Interviewer: How does a small helical binder cover a site where proline, methionine and leucine lie beside charged and polar side chains? The target is a Tlde1 domain-containing protein from Enterobacteriaceae.

Its sequence is: MAWTYYQSTGELWHKGKLVGTGYSGNLTNKNNPDRQHVKGMGLLPRGTYHIGGHSNSKGPMTIILKMTSGESFGRSAFRIHGERKPPKPAGFASEGCIIMGPHVRSKVILSSDRTLGLYGEVLGSSAGLRSVCILYGFR

The starting minibinder, of 69 residues, is: NKEEILKIMEEILKILEEMLKKSGGDSEKLKQAIDQVEYFIDEVKDDEEEEYSSDFIKVLIKFLIKLLQ

A model of the two together, with the target as the first chain:
């Protein structure tokens, strides 16, 4: 079953359960689905990704992602990693990657599910999805 | 729990430091592993999540084995 990340909330879901909450994007762009295109400060773009191996390139247990579908906006080197080393302040580590705590990263690394779907909004959490269900349900 | 995980991580750090001493202080891989564990300990301390399982230590060990190859 694929992992699911939502840009607007920073939530990572797997097997119908919330696994953890992080963020993507920096400054005024953080967690804003309309800002995924901003180079260096935007979000990990919507699409699908293969979850690869892990490294130490952005600190311990940096997870490598490879986009398999969607618009990359000319970017590469997609990752899930942690906050920068102290004394650098928390909340500013994303240059377009997903930031997650160590417990979340460990669960992703151990999982046999190596597909990540990336969406703007949480399903059923906005008026948009519920409105679609209501509109088409009267048919 | 998180406190027990942190204690185990501190013990791993001590073991790595002893290995570095026995190598005469010249192993770059051991220095790198120590730095990564110190960084990781700080991350765990700052994490709001309090429920850590023994699976976390399993991943840490796999990461360290790969780093030390």
């Amino acid at each position: 079953m694929a992992w699911t990340y939502y840009q607007s909330t920073g939530e990572l879901w797997h097997k119908g359960k919330l696994v953890g909450t992080g963020y993507s994007g920096n400054l005024t762009n953080k967690n804003n689905p309309d800002r995924q295109h901003v180079k260096g400060m935007g979000l990990l773009p919507r699409g699908t990704y293969h979850i690869g191996g892990h490294s130490n390139s952005k600190g311990p247990m940096t997870i490598i992602l490879k986009m398999t579908s969607g618009e990359s906006f000319g970017r590469s080197a997609f990752r899930i990693h942690g906050e920068r080393k102290p004394p650098k302040p928390a909340g500013f580590a994303s240059e377009g990657c997903i930031i997650m705590g160590p417990h979340v990263r460990s669960k992703v690394i151990l999982s046999s599910d190596r597909t990540l779907g990336l969406y703007g909004e949480v399903l059923g959490s906005s008026a948009g999805l519920r409105s679609v269900c209501i509109l088409y349900g009267f048919r | 729990n998180k406190e027990e995980i942190l204690k185990i991580m501190e013990e791993i750090l001590k073991i790595l430091e002893e290995m570095l001493k026995k190598s005469g202080g010249d192993s770059e891989k051991l220095k790198q592993a120590i730095d990564q564990v110190e960084y990781f300990i700080d991350e765990v301390k700052d994490d709001e999540e309090e429920e850590y399982s023994s699976d976390f230590i399993k991943v840490l060990i796999k990461f360290l084995i790969k780093l030390l190859q």

Designer: It has to bury nonpolar surface without leaving polar groups stranded away from water. All structures and binding outcomes here are computed, not measured. The binder meets the site with helix 2, helix 3 and the loop between them. Each design is compared with the reference, meaning the best design so far.

Interviewer: Take Y39→W, in helix 2. The tyrosine lies against target G59, P60, R84 and K85 and hydrogen-bonds to the backbone of target E83. What happens?

Designer: The design is predicted to bind more tightly and becomes the reference. Tryptophan touches the same four residues but gives up the hydrogen bond. Its broader ring probably covers them well enough to repay that loss.

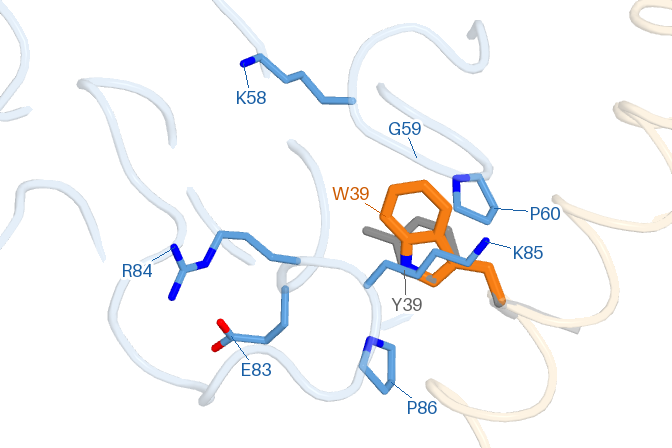
Y39→W, with the old side chain gray, the new one orange, and target residues including G59, P60, E83, R84 and K85 blue. Dashes in these pictures mark polar contacts in a single prediction; only those that persist from model to model count as bonds in the text.

Interviewer: In helix 3, F63 rests on target H54, N56, P60 and M61. What about F63→Y?

Designer: That edit is predicted to be damaging, so F63 stays. Tyrosine keeps the other contacts but loses target N56. The added hydroxyl may be hard to accommodate beside proline and methionine.

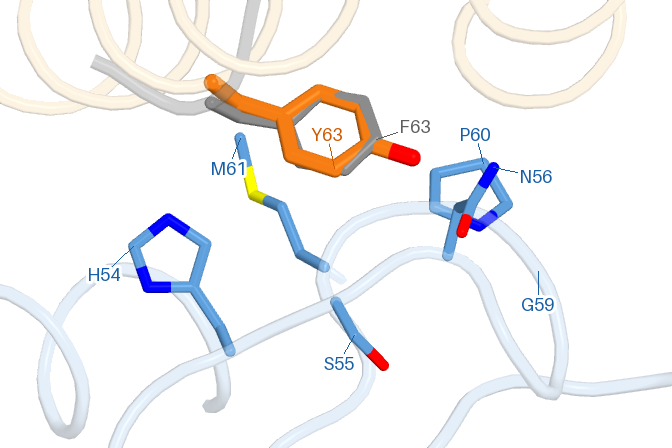
F63→Y beside target H54, N56, P60 and M61.

Interviewer: E43, in helix 2, touches target P102 and forms a salt bridge with target R105. How does E43→W fare?

Designer: It is predicted to bind far more weakly and is dropped. No reliable bound arrangement emerges, so I cannot describe new contacts. A plausible cause is that a bulky neutral ring cannot replace the carboxylate as the arginine's partner.

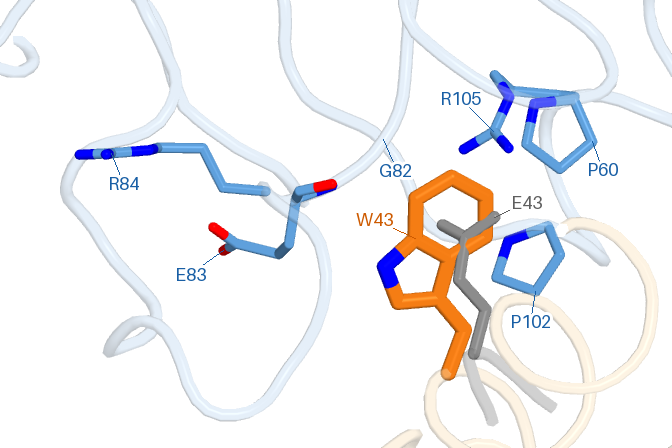
E43→W with target R84, P102 and R105.

Interviewer: In the binder's loop, E49 leans on target H103. What does E49→R do?

Designer: It is predicted to be severely damaging, and E49 remains. The binder's placement is uncertain here too. Reversing the charge may be unfavorable near a site with several basic residues, though the original contact alone does not explain so large an effect.

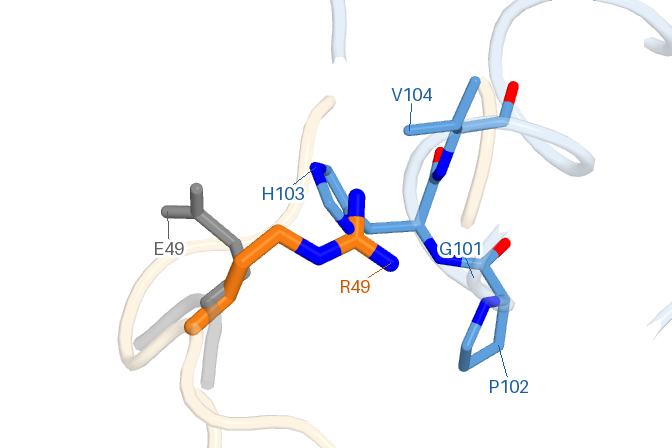
E49→R, laid onto the earlier design's pose, near target P102 and H103.

Interviewer: Back in helix 2, F40 sits against target P60, M61 and P102. And F40→W?

Designer: This design is predicted to bind much more weakly, leaving the reference unchanged. Tryptophan touches target P60 and M61 but not P102. Binder F56 gains target M61, while binder Q36, V44 and L60 lose target P60, P102 and M61 respectively. Such scattered changes suggest that the larger ring crowds the interface and shifts its neighbors.

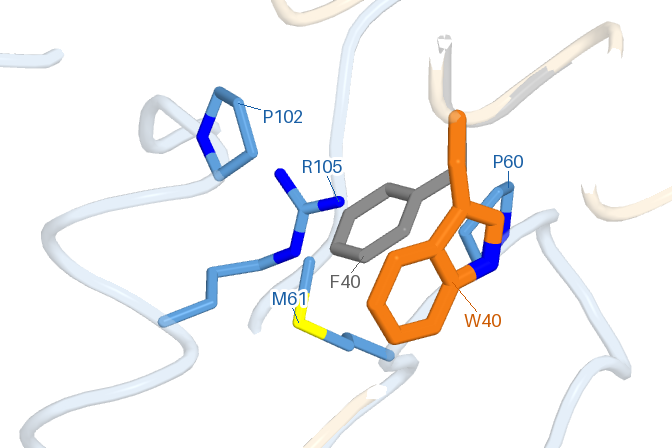
F40→W among target P60, M61 and P102.

Interviewer: In the reference, Q36 of helix 2 contacts target P60. What comes of Q36→D?

Designer: It is predicted to bind more weakly and is set aside. Aspartate hydrogen-bonds to target N56 but leaves P60, and binder L67 loses its contact with that asparagine. The new bond may not repay the cost of drawing a charged group partly out of water.

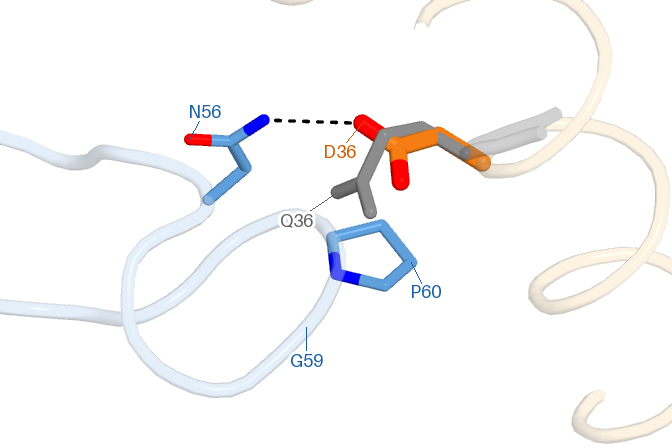
Q36→D near target N56, G59 and P60.

Interviewer: Suppose that glutamine, lying on target P60, undergoes Q36→W instead.

Designer: The edit is predicted to be highly damaging, so Q36 is retained. There is no trustworthy model of the complex to inspect. Perhaps the position lacks room for a rigid double ring.

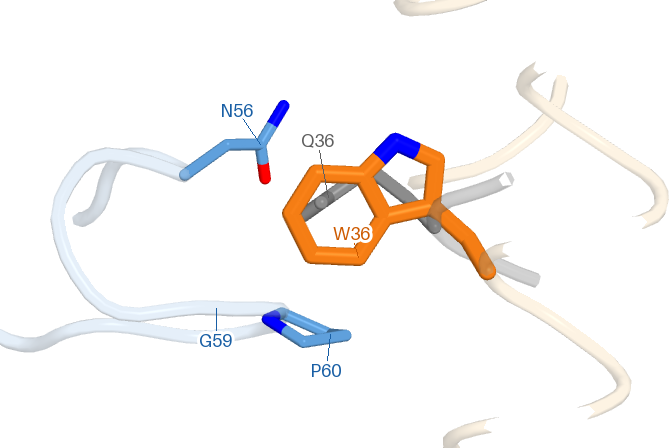
Q36→W near target N56, G59 and P60.

Interviewer: One turn earlier in helix 2, Q32 only grazes target N56. What about Q32→N?

Designer: It is predicted to be tolerated, with binding about the same, and the reference stands. Asparagine also just brushes that residue, so shortening this amide side chain probably changes little at the interface.

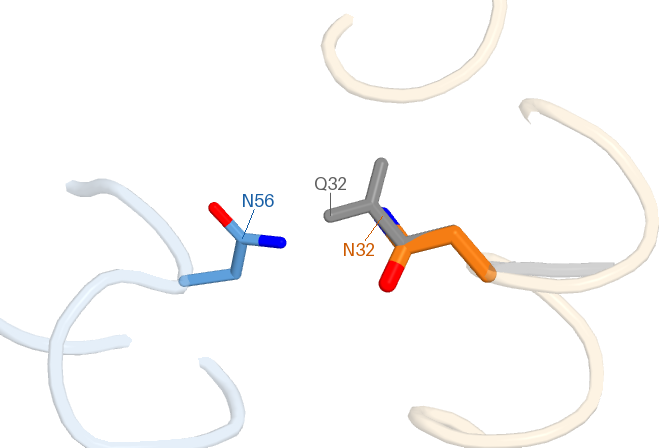
Q32→N beside target N56.

Interviewer: V59, in helix 3, meets target M61, S106, I109 and L110. How does V59→A turn out?

Designer: The edit is predicted to be advantageous and joins W39 in the reference. Alanine keeps target M61, S106 and L110 but no longer reaches I109. Binder K58 gains target L110, while binder L60 loses target M61. My inference is that removing valine's branches lets the helix settle more comfortably. Alanine also favors helix formation more than valine does.

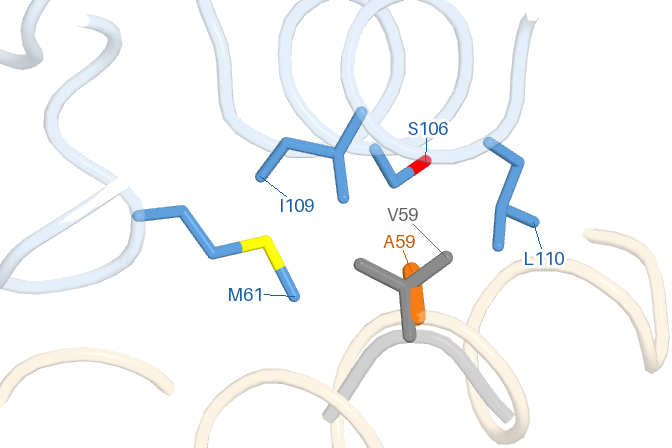
V59→A facing target M61, S106, I109 and L110.

Interviewer: In this reference, binder Q36 touches both N56 and P60 on the target. What does Q36→D do here?

Designer: Again the design is predicted to bind more weakly, and glutamine stays. This time aspartate hydrogen-bonds to target N56 while keeping P60. Losing the proline contact therefore cannot explain both results, and the charge, or aspartate's poor fit to a helix, is a likelier cause.

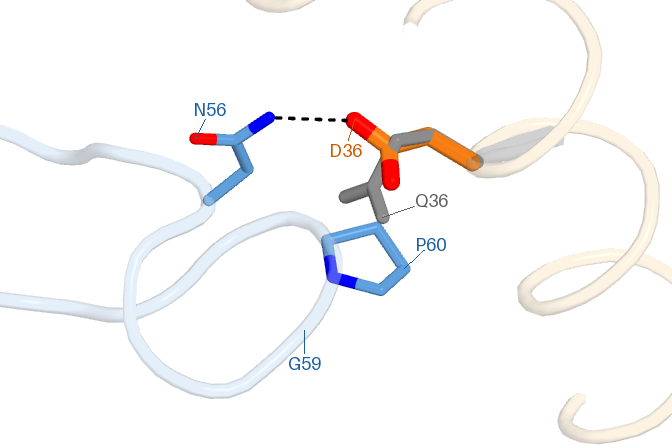
Q36→D with target N56, G59 and P60.

Interviewer: The binder's K58, in helix 3, now lies along target L110. What follows from K58→A?

Designer: Predicted binding is essentially unchanged, and the edit is not carried forward. Alanine hardly reaches target L110, and binder D55 loses its contact with that leucine. Those contacts may be worth little, or alanine's helical preference may offset their loss.

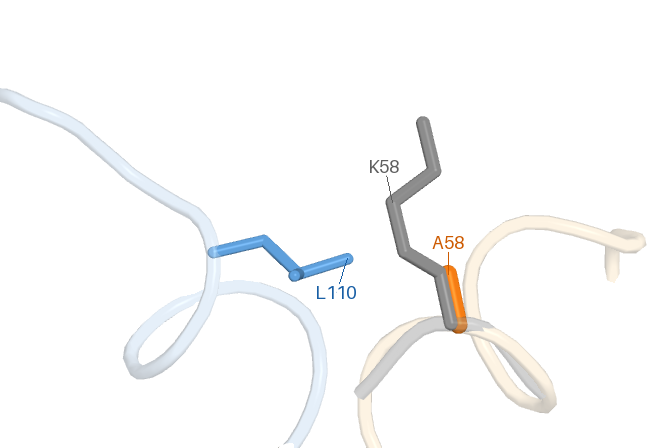
Binder K58→A beside target L110.

Interviewer: Return to binder F63, still against target H54, N56, P60 and M61. What about F63→H?

Designer: That design is predicted to bind far more weakly and is discarded. Yet histidine keeps all those neighbors and adds a hydrogen bond to the backbone of target M61, so the contacts do not explain it. I suspect that the smaller, polar ring costs more to remove from water and buries less nonpolar surface.

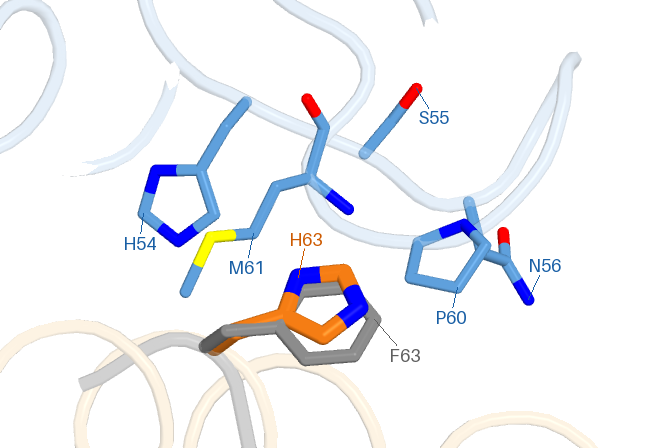
F63→H among target H54, N56, P60 and M61.

Interviewer: And F63→Y, starting from those same contacts, now that the binder carries A59?

Designer: It is once more predicted to be damaging, though less so than histidine, and F63 is kept. Tyrosine touches target H54, P60 and M61, but both it and binder Q36 lose target N56. Together, the variants suggest that this spot prefers a ring without polar atoms.

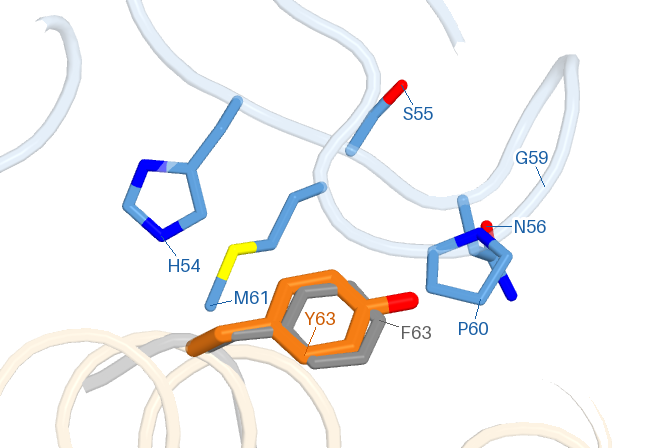
F63→Y with target H54, N56, P60 and M61.

Interviewer: Binder E43 still touches target P102 and pairs with target R105. What is the result of E43→R?

Designer: The design is predicted to bind much more weakly, so glutamate remains. No dependable placement is found. Arginine would put a positive charge next to target R105, and like tryptophan it removes the carboxylate, which points to the salt bridge as the likely common loss.

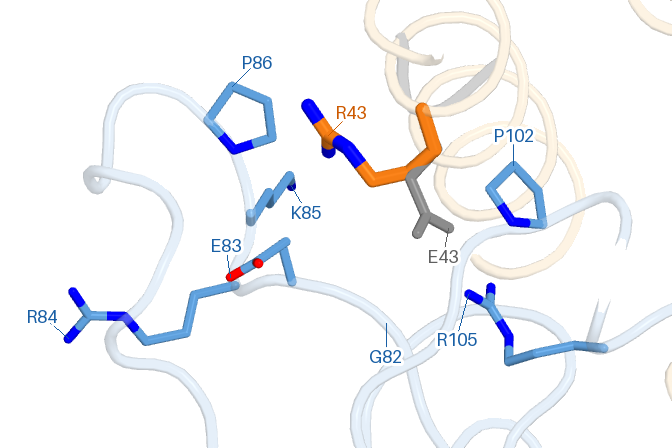
E43→R, laid onto the earlier design's pose, with target R84, P102 and R105.

Interviewer: Binder Q32 still only skims target N56. How does Q32→N compare with the current reference?

Designer: It is predicted to bind about as tightly, and is not adopted. Asparagine makes the same marginal contact. A neutral result in both backgrounds suggests that this position lies at the fringe of the site.

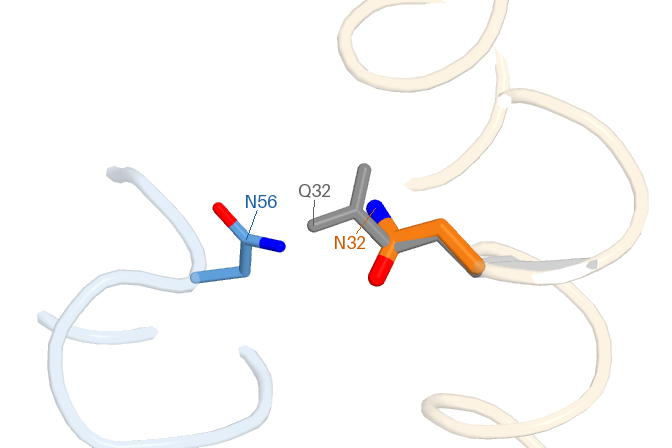
Q32→N with target N56.

Interviewer: F56, in helix 3, covers target P102, H103 and S106. What happens with F56→I?

Designer: The edit is predicted to be tolerated, with no clear change, so the reference keeps F56. Isoleucine holds target P102 and S106 but loses H103, while binder L60 regains target M61. These shifts may balance, and an aromatic ring does not appear essential here.

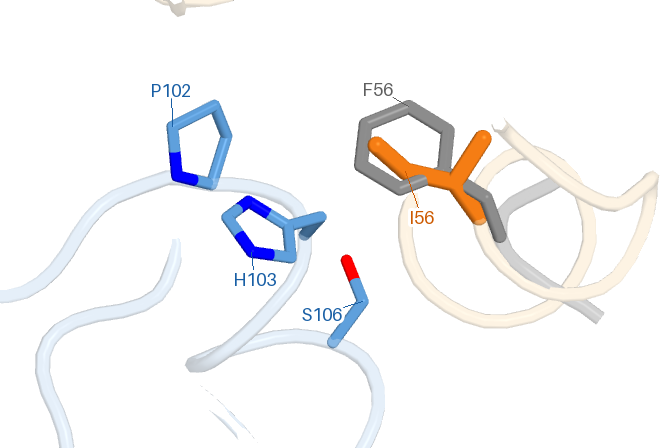
F56→I facing target P102, H103 and S106.

Interviewer: Consider F40→L, where the binder's phenylalanine contacts target P60, M61 and P102.

Designer: This design is predicted to bind more tightly and becomes the reference. Leucine touches target P60 and M61 but not P102. Binder F56 gains target M61, and binder F63 gains target S55. Tryptophan at this position also gives up P102 and brings F56 onto M61, with the opposite outcome, so those changes alone cannot be the reason. More likely, the smaller, flexible leucine lets the surrounding side chains fit better.

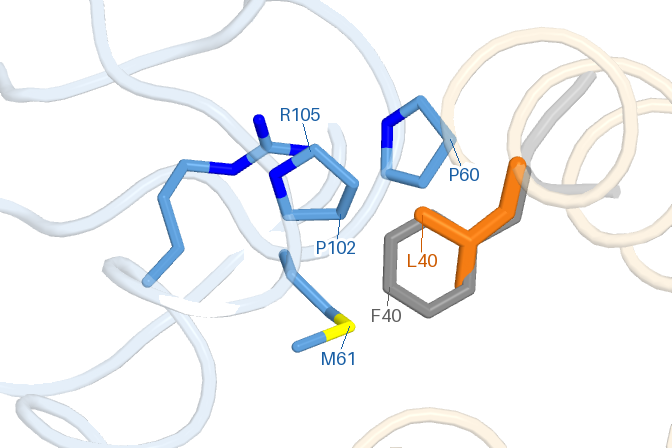
F40→L among target P60, M61 and P102.

Interviewer: Which design is best overall?

Designer: The one carrying Y39→W, V59→A and F40→L. It is predicted to bind far more tightly than the start, and its interface is modelled with confidence.

Its sequence is: NKEEILKIMEEILKILEEMLKKSGGDSEKLKQAIDQVEWLIDEVKDDEEEEYSSDFIKALIKFLIKLLQ

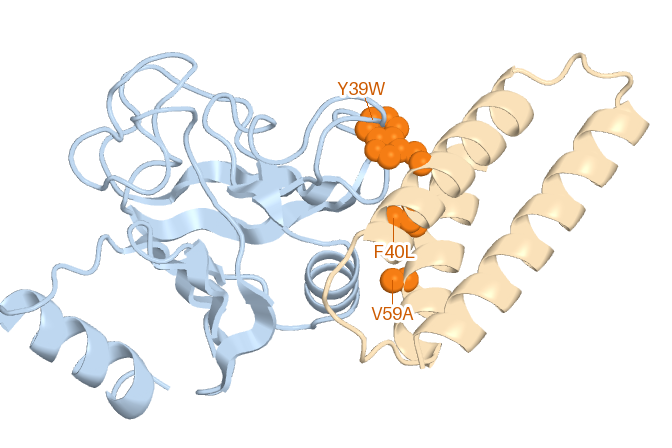
The whole final complex, with the target pale blue, the binder pale orange, and the side chains from Y39→W, F40→L and V59→A as orange spheres.

Interviewer: What does this target want from a binder?

Designer: The predictions favor nonpolar side chains of well-matched size around target P60 and M61. On the binder, that means a broad tryptophan at 39, which also lies along target R84 and K85, a leucine at 40 in preference to a larger ring, and a phenylalanine at 63. At binder position 59, facing target S106 and L110, they favor a small alanine over valine.

They also favor keeping glutamate at binder position 43, paired with target R105, and at 49, beside target H103, along with glutamine at 36. Binder positions 32, 56 and 58 accept the substitutions tried. Binder D35 pairs with target K85, and binder D47 hydrogen-bonds to target H103, but no edit tests their importance.

The things to avoid in the binder are tryptophan at 36, 40 or 43, arginine at 43 or 49, aspartate at 36, and a more polar ring at 63. In these predictions, a new hydrogen bond does not rescue a side chain that otherwise suits its place poorly.